# Antibody variants against Psychromonas FliT

The target is the flagellar protein FliT from Psychromonas.

Target sequence: MNNIKAKLEQIFEFEKELNILLDEEDYESFKQQQDLFAAQLKDFLKKYSQAELNEEITQLKRLDDLVEKLRERADIDAKKLKAQSLKMQRNKSKINAYK

Starting antibody Fv, with its heavy chain (HC) and light chain (LC) each numbered sequentially: VH: EVQLVESGGGLVQPGGSLRLSCAASGFNFRVYSMNWVRQAPGKGLEWVGEIQRRLNGYTTHYAESVKGRFTISRDDSKNSLYLQMNSLKTEDTAVYYCARAKQDANPRGYIYRYFDPWGQGTTVTVSS VL: DIVMTQTPLSLSVTPGQPASISCKSSQSLVDSDGVTYLNWVLQKPGQSPQRLIYEVSNRFSGVPDRFSGSGSGTDFTLKISRVEAEDVGVYYCMQTLDGYTFGQGTKLEIK

The predicted pose of the binder on its target:
Amino acid sequence: MNNIKAKLEQIFEFEKELNILLDEEDYESFKQQQDLFAAQLKDFLKKYSQAELNEEITQLKRLDDLVEKLRERADIDAKKLKAQSLKMQRNKSKINAYK
Amino acid sequence: EVQLVESGGGLVQPGGSLRLSCAASGFNFRVYSMNWVRQAPGKGLEWVGEIQRRLNGYTTHYAESVKGRFTISRDDSKNSLYLQMNSLKTEDTAVYYCARAKQDANPRGYIYRYFDPWGQGTTVTVSS
Amino acid sequence: DIVMTQTPLSLSVTPGQPASISCKSSQSLVDSDGVTYLNWVLQKPGQSPQRLIYEVSNRFSGVPDRFSGSGSGTDFTLKISRVEAEDVGVYYCMQTLDGYTFGQGTKLEIK
């Protein structure tokens, strides 16, 4: 069944799963799943006509807001992870300098 | 550290039943689809079936050779994959592997998929 | 079901010489997104299978550049430019378009 509402609901559930991965601090899975989410969203927007998408405009606006909030959340967590990675890189450079 | 370990293989008579387990560790089991692949003695790899992750509704698909006789299930709370094999035939004799289906995006943003890791396998022998 | 047919089923190669393995699918492996869903898998003696090539021609990390894949539609080829002793094993093509299907495998041996 080619049902735009069912596909859209699946995309909302995927957004929820991405937030759960951040709750779990599973950043490796989050990065991989974020790429899949982006691909699935791109495919959804290509598959349906403008008229079909307009019928769901309220839900599409809600999805856009959720995705923006998810990205803001991920940026905060990425800054934390980047700081940890830079600390590890400095330690590796010190070890290499002794060779 | 990412590991899959199969168990439950053994000797069974034709028409019998057997249940295989696959224990996962070192990764987030619930976000991956899982697969069974078998290899008959001296033969090639044969895909048996898949179970998709919860996000995709735990949908199952089976090779035609096992459809109606084998059932794949999973328990995400136990990080475990199962294969229930009923009405076993001598042709089902094989090493059974579990495999994690992994998906990545290529540089153009399209999804490709592959199996990684594979378990070490468990042997099922169906003979009278 | 999509049928995958490999030739040859066995290949004996002198070290340093090239090897070529053909894989044919019963239908096109290209989806509407333009992606060709063909992988190559290697099973070394006594080991579980391992990933080798995805999307026809892309080597996974750690795969030597002497391995190359090519083809389109229904006809695919895996080439090893200079076979080494560590390359022995069974090579499978695998479609991932509609479920999963392996070729019969090609056993590579050193002569």
């Amino acid at each position: 069944m080619n049902n735009i509402k069912a596909k859209l609901e699946q995309i909302f559930e995927f957004e929820k799963e991405l937030n759960i991965l951040l709750d779990e601090e599973d950043y490796e899975s989050f990065k991989q799943q974020q790429d899949l989410f982006a691909a699935q969203l791109k495919d959804f927007l290509k598959k349906y006509s403008q008229a079909e998408l307009n019928e769901e405009i309220t839900q599409l606006k809600r999805l856009d807001d959720l995705v923006e909030k998810l990205r803001e959340r991920a940026d905060i967590d990425a800054k934390k992870l980047k700081a940890q990675s830079l600390k590890m890189q400095r330690n590796k450079s010190k070890i290499n300098a002794y060779k | 550290e990412v590991q899959l370990v199969e168990s439950g293989g053994g000797l069974v008579q034709p028409g019998g039943s057997l249940r295989l387990s696959c224990a996962a560790s070192g990764f987030n089991f619930r976000v991956y689809s899982m697969n069974w692949v078998r290899q008959a003695p001296g033969k090639g790899l044969e895909w048996v079936g898949e179970i998709q992750r919860r996000l995709n509704g735990y949908t199952t698909h089976y090779a035609e050779s096992v459809k109606g006789r084998f059932t794949i299930s999973r328990d995400d709370s136990k990080n475990s994959l199962y294969l229930q094999m009923n009405s076993l035939k001598t042709e089902d004799t094989a090493v059974y592997y579990c495999a994690r289906a992994k998906q990545d995006a290529n540089p153009r943003g399209y999804i490709y998929r592959y199996f990684d890791p594979w378990g070490q396998g468990t042997t099922v022998t169906v003979s009278s | 079901d999509i049928v995958m047919t490999q030739t040859p089923l066995s290949l004996s190669v002198t070290p340093g010489q090239p090897a070529s393995i053909s894989c044919k699918s019963s239908q096109s492996l290209v989806d509407s997104d333009g992606v060709t869903y063909l992988n190559w898998v290697l099973q070394k003696p006594g080991q579980s299978p391992q990933r080798l090539i995805y999307e026809v021609s892309n080597r996974f990390s750690g795969v030597p550049d002497r391995f190359s894949g090519s083809g389109s539609g229904t006809d695919f080829t895996l080439k090893i430019s200079r076979v080494e002793a560590e390359d022995v094993g069974v090579y499978y093509c695998m479609q991932t378009l509609d479920g999963y299907t392996f070729g019969q495998g090609t056993k590579l041996e050193i002569k």

All structures and effects described here come from computation, and none has been measured in an experiment.

## Step 1: HC Gln103

I only have budget for variants that improve binding. Does HC glutamine 103 to phenylalanine qualify?

It doesn't; predicted binding goes down. HC Gln103 makes a backbone hydrogen bond with target Gln32 and rests against target Leu36. With phenylalanine, the antibody cannot be placed reliably on FliT. A rigid ring may suit this partly polar spot less well than a flexible amide. The starting sequence remains the working design.

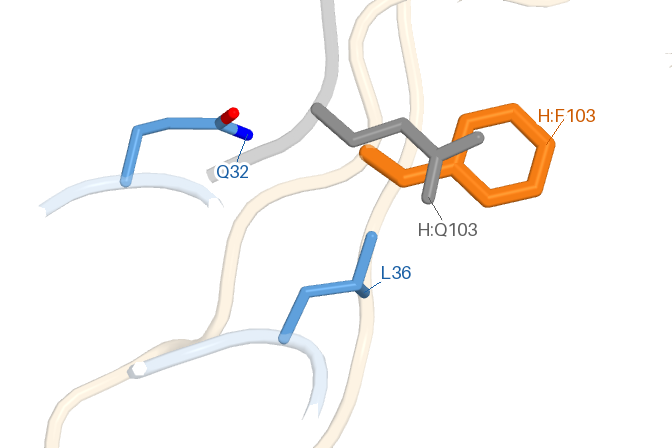
HC glutamine 103 to phenylalanine, with the old side chain in gray, the new one in orange, and target Gln32 and Leu36 in blue. These views use one predicted model apiece and draw its polar contacts as dashes; the text follows the consensus of the predictions, so the two can differ.

## Step 2: HC Asp104

Does the HC aspartate 104 to glutamine variant represent an improvement in binding?

No; modelled binding is neither better nor worse. Aspartate grazes target Gln32, whereas glutamine grazes target Leu36. The first HC loop gains packing against target Glu17 and Leu21, while the third loses packing against target Leu36 and Ala39. These shifts may cancel, and the edit is dropped.

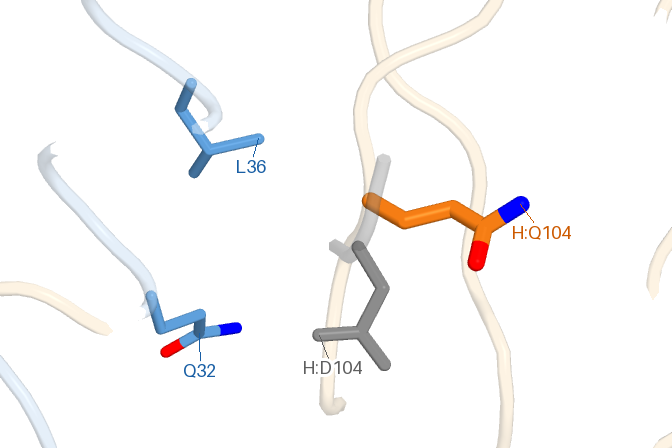
HC aspartate 104 to glutamine, beside target Gln32 and Leu36.

## Step 3: HC Arg30

Should I prioritize HC arginine 30 to lysine when choosing which binders to make?

No, deprioritize it; predicted binding falls sharply. Arginine forms salt bridges with target Glu17 and Glu24, and the lysine variant has no dependable binding arrangement. Lysine keeps the positive charge, so spanning these glutamates probably takes arginine's longer reach and broad guanidinium group. Arginine stays.

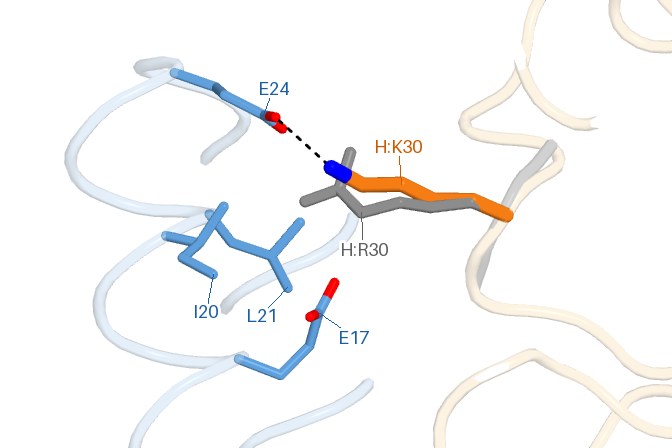
HC arginine 30 to lysine, with target Glu17, Ile20, Leu21 and Glu24.

## Step 4: HC Arg108

Does HC arginine 108 to lysine strengthen or weaken the complex?

It is predicted to do neither. Arginine only brushes target Lys42. The new lysine makes a backbone hydrogen bond with that residue, and HC Ala105 settles against target Asp35, but neither brings a clear benefit. Unlike HC Arg30, this arginine has no salt bridge to lose, which may explain the tolerance. The working design is unchanged.

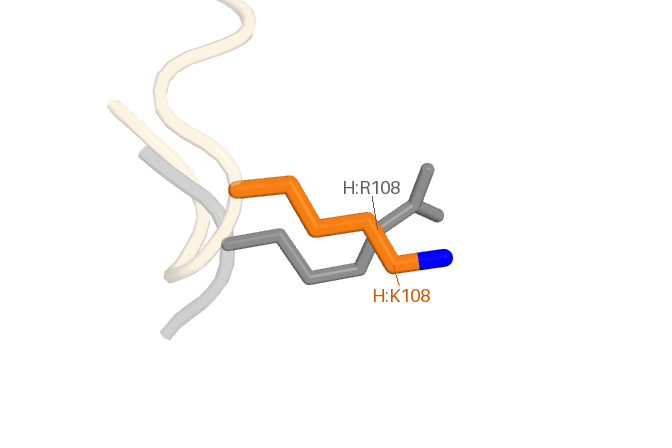
HC arginine 108 to lysine, with no target residue near enough to be drawn.

## Step 5: HC Ala105

My budget covers only variants that improve binding. Does HC alanine 105 to asparagine qualify?

It doesn't; computed binding drops steeply. Alanine makes slight contact with target Asp35, and with asparagine the structure of the complex becomes uncertain. One possible reason is that the polar amide gives up water here without finding good hydrogen-bond partners. The edit is discarded.

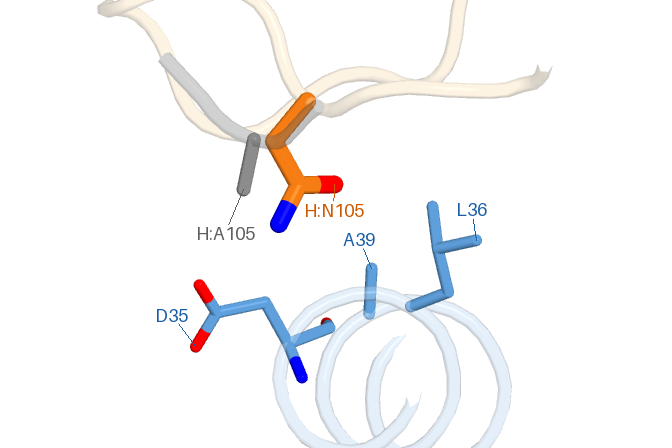
HC alanine 105 to asparagine, near target Asp35, Leu36 and Ala39.

## Step 6: HC Asn56

Is HC asparagine 56 to aspartate an improvement in binding to the target?

No; predicted binding is about the same. Asparagine just reaches target Gln10, while the similarly sized but negatively charged aspartate holds no lasting contact with FliT. So faint a contact apparently costs little to lose. The edit is not kept.

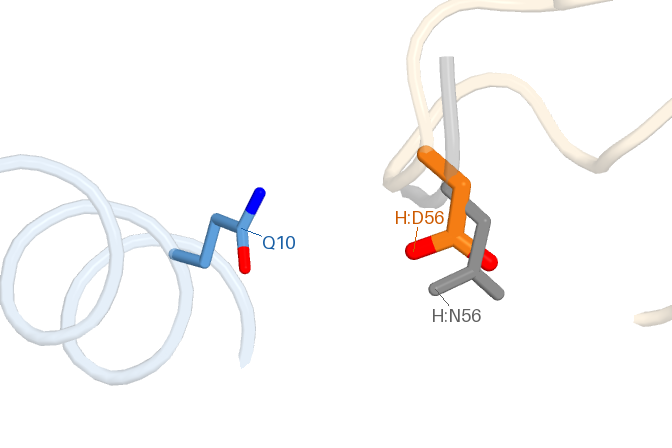
HC asparagine 56 to aspartate, with target Gln10.

## Step 7: HC Asn28

Should HC asparagine 28 to aspartate be a priority when I choose binders to make?

No, move it down the list; binding is predicted to fall a long way. Asparagine hydrogen-bonds to target Asp26, and the variant yields no trustworthy complex. Aspartate lacks the amide's hydrogen-bond donor and would bring one negative charge up to another, which likely explains the loss. Asparagine stays.

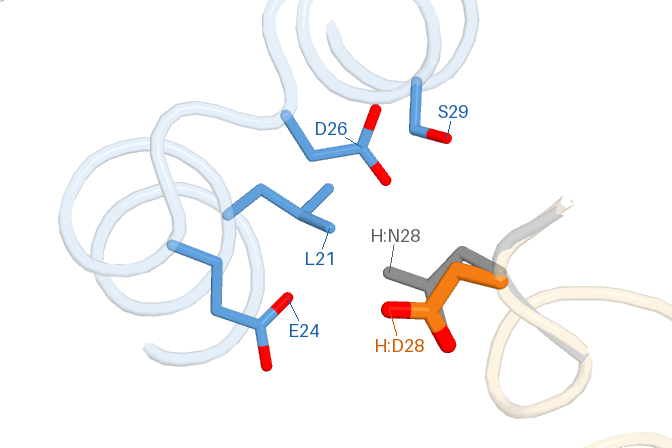
HC asparagine 28 to aspartate, overlaid on the working design's pose, with target Leu21, Glu24, Asp26 and Ser29.

## Step 8: HC Gln103

Does HC glutamine 103 to leucine strengthen or weaken the complex?

It weakens the modelled complex. Glutamine's contacts with target Gln32 and Leu36 give way to an uncertain placement of the antibody. Leucine might seem a natural partner for target Leu36, but both hydrophobic replacements fare worse, suggesting that glutamine's polarity or slender shape matters. It is retained.

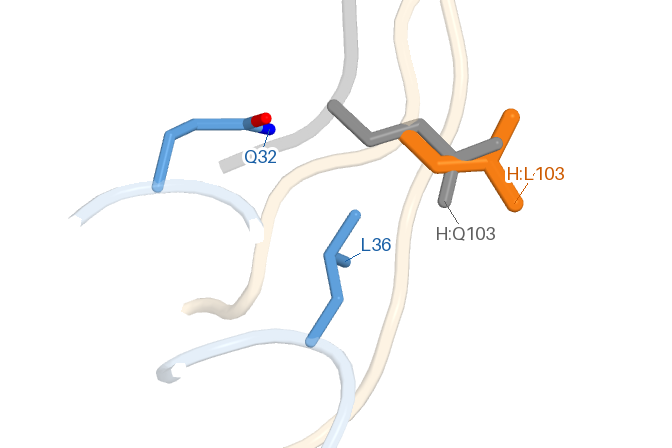
HC glutamine 103 to leucine, beside target Gln32 and Leu36.

## Step 9: HC Val31

I can only afford variants that improve binding. Does HC valine 31 to tyrosine qualify?

It doesn't; expected binding goes far down. Valine lies against target Gln33, whereas the tyrosine variant finds no convincing fit. The site may be unable to accommodate a ring tipped with a hydroxyl, though this step alone cannot say which feature is responsible. Valine stays.

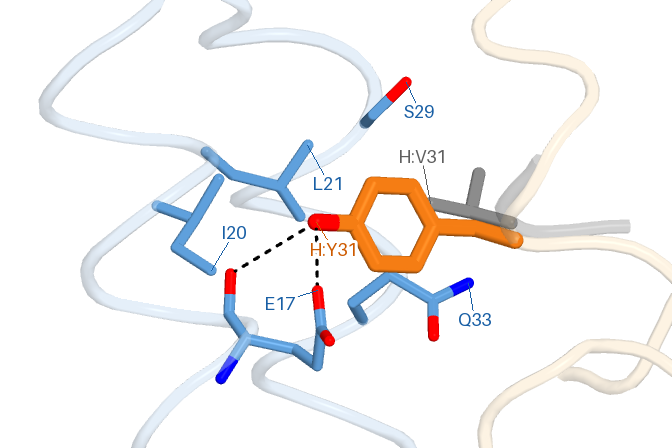
HC valine 31 to tyrosine, among target Glu17, Ile20, Leu21, Ser29 and Gln33.

## Step 10: HC Val31

Does the HC valine 31 to phenylalanine variant represent an improvement in binding?

No; it is predicted to be neither better nor worse. Phenylalanine keeps the contact with target Gln33 and extends to target Glu17 and Leu21, and HC Leu55 also meets Glu17. However, HC Gln103 loses its backbone hydrogen bond with target Gln32, perhaps offsetting the gains. Since a ring is tolerated, tyrosine's trouble probably lies in its hydroxyl. The working design keeps valine.

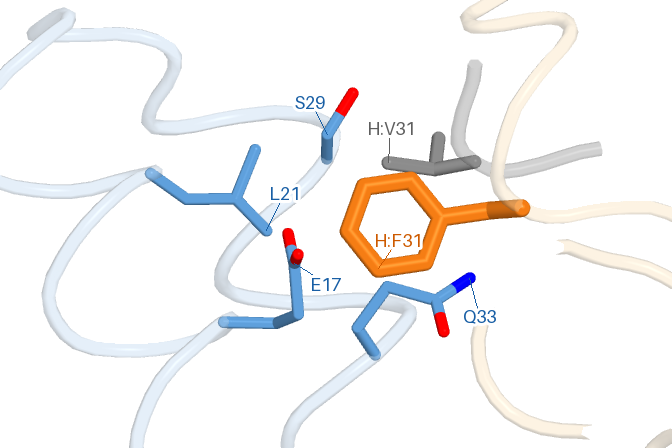
HC valine 31 to phenylalanine, among target Glu17, Leu21, Ser29 and Gln33.

## Step 11: HC Asn56

Should I prioritize HC asparagine 56 to glutamate?

Yes, prioritize it; predicted binding rises. Like asparagine, glutamate only skims target Gln10, so its own contacts do not explain the result. Elsewhere, HC Val31 and HC Leu55 both gain packing against target Glu17. Aspartate offered the same charge without benefit, so the longer side chain may help the loop seat differently. This edit enters the working design.

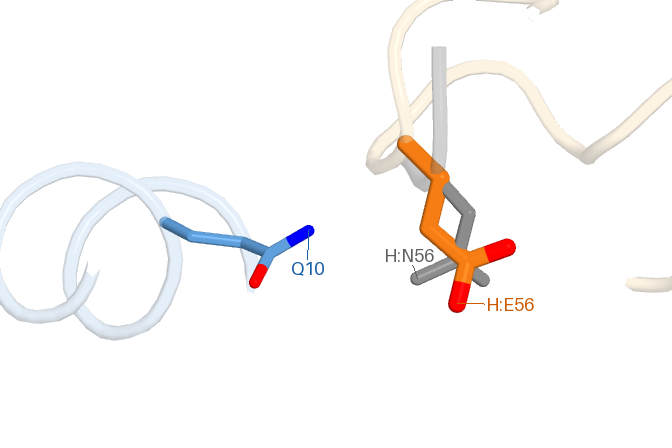
HC asparagine 56 to glutamate, with target Gln10.

## Step 12: HC Leu55

Does HC leucine 55 to valine strengthen or weaken the complex?

It strengthens the predicted complex. Leucine lies against target Phe14 and Glu17, and valine keeps those contacts while adding target Glu13. Its neighbors gain too: HC Arg53 meets target Phe14, and HC Arg54 forms a salt bridge with target Glu13. The shorter side chain plausibly lets the loop approach this acidic helix more closely. The edit is carried forward alongside HC Glu56.

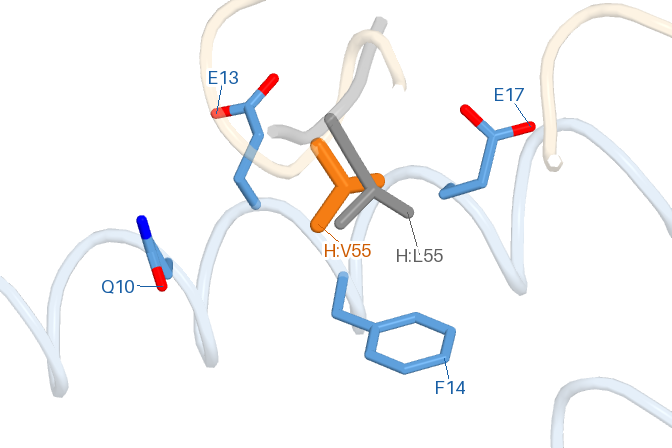
HC leucine 55 to valine, with target Gln10, Glu13, Phe14 and Glu17.

## Step 13: LC Tyr37

With a budget limited to variants that improve binding, does LC tyrosine 37 to histidine qualify?

It doesn't; computed binding is flat. Neither residue has a persistent contact with FliT. A salt bridge appears between LC Asp33 and target Lys46 without a clear gain, perhaps because water competes for the charged groups. The working design keeps tyrosine.

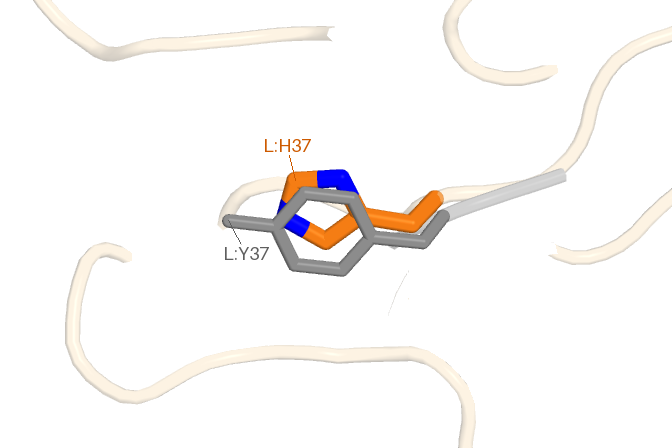
LC tyrosine 37 to histidine, with no target residue close enough to show.

## Step 14: HC Ala105

Does HC alanine 105 to valine represent an improvement in binding?

Yes, a predicted improvement. In the working design, alanine makes only glancing contact with target Asp35 and Ala39, while valine sits snugly against both. Its extra methyl groups appear to fill space along the helix. The contrast with asparagine, although tested in an earlier design, suggests that added bulk here should be nonpolar. The edit is kept.

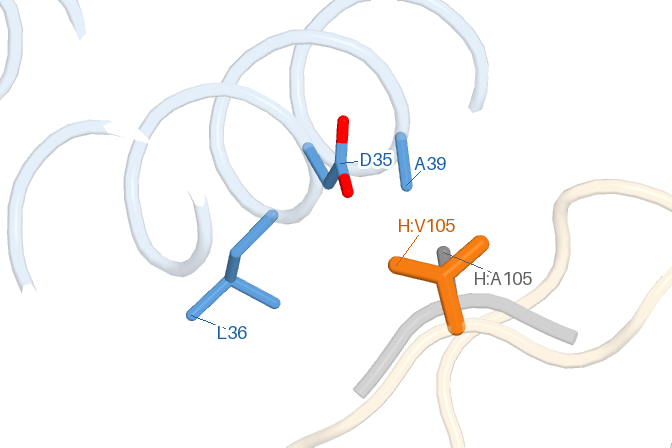
HC alanine 105 to valine, near target Asp35, Leu36 and Ala39.

## Step 15: HC Gly109

Should I give priority to HC glycine 109 to alanine?

There is no particular reason to; predicted binding is essentially unchanged. Glycine lightly contacts target Ala39 and Lys42. Alanine makes a backbone hydrogen bond with Lys42, but HC Arg108 loses the one it has by now formed with that residue. One bond seems simply to replace another, and glycine stays.

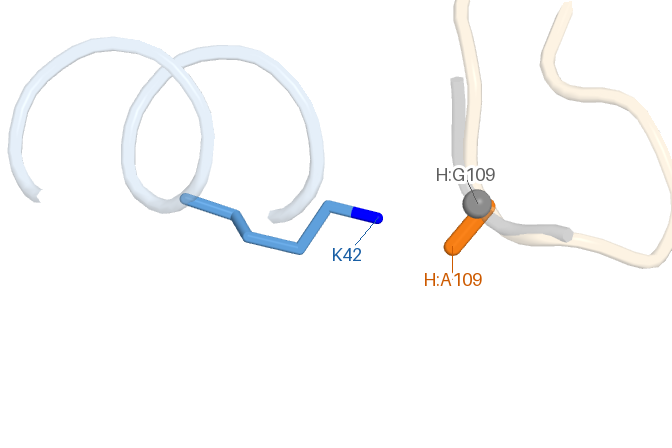
HC glycine 109 to alanine, beside target Lys42.

## The resulting design and what FliT wants

The best design in the series combines HC asparagine 56 to glutamate, leucine 55 to valine and alanine 105 to valine. Its predicted binding is far better than that of the start, and its interface is modelled with confidence.

Final sequence: VH: EVQLVESGGGLVQPGGSLRLSCAASGFNFRVYSMNWVRQAPGKGLEWVGEIQRRVEGYTTHYAESVKGRFTISRDDSKNSLYLQMNSLKTEDTAVYYCARAKQDVNPRGYIYRYFDPWGQGTTVTVSS VL: DIVMTQTPLSLSVTPGQPASISCKSSQSLVDSDGVTYLNWVLQKPGQSPQRLIYEVSNRFSGVPDRFSGSGSGTDFTLKISRVEAEDVGVYYCMQTLDGYTFGQGTKLEIK

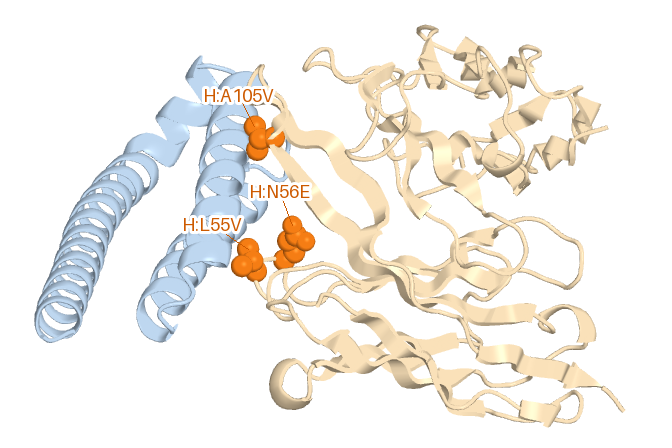
The whole final complex, with FliT in pale blue, the antibody in pale orange and the side chains that differ from the start as orange spheres.

The predictions favor a binder that holds this mostly helical site through its HC loops. The acidic stretch calls for arginine: HC Arg30 pairs with target Glu17 and Glu24, and HC Arg54 with target Glu13 and Glu17. Neutral amides are preferred at HC Asn28, facing target Asp26, and at HC Gln103, facing target Gln32 and Leu36.

Compact nonpolar side chains do well in the packing positions. Valine is favored at HC 55, against target Glu13, Phe14 and Glu17, and at HC 105, against target Asp35 and Ala39. It is also sufficient at HC 31. Glutamate is favored at HC 56, apparently for an indirect reason. HC Arg53, Tyr110 and Ile111 also contact the target in the final model, though no step tests them.

The predictions argue against lysine at HC 30, aspartate at HC 28, tyrosine at HC 31, asparagine at HC 105, and phenylalanine or leucine at HC 103.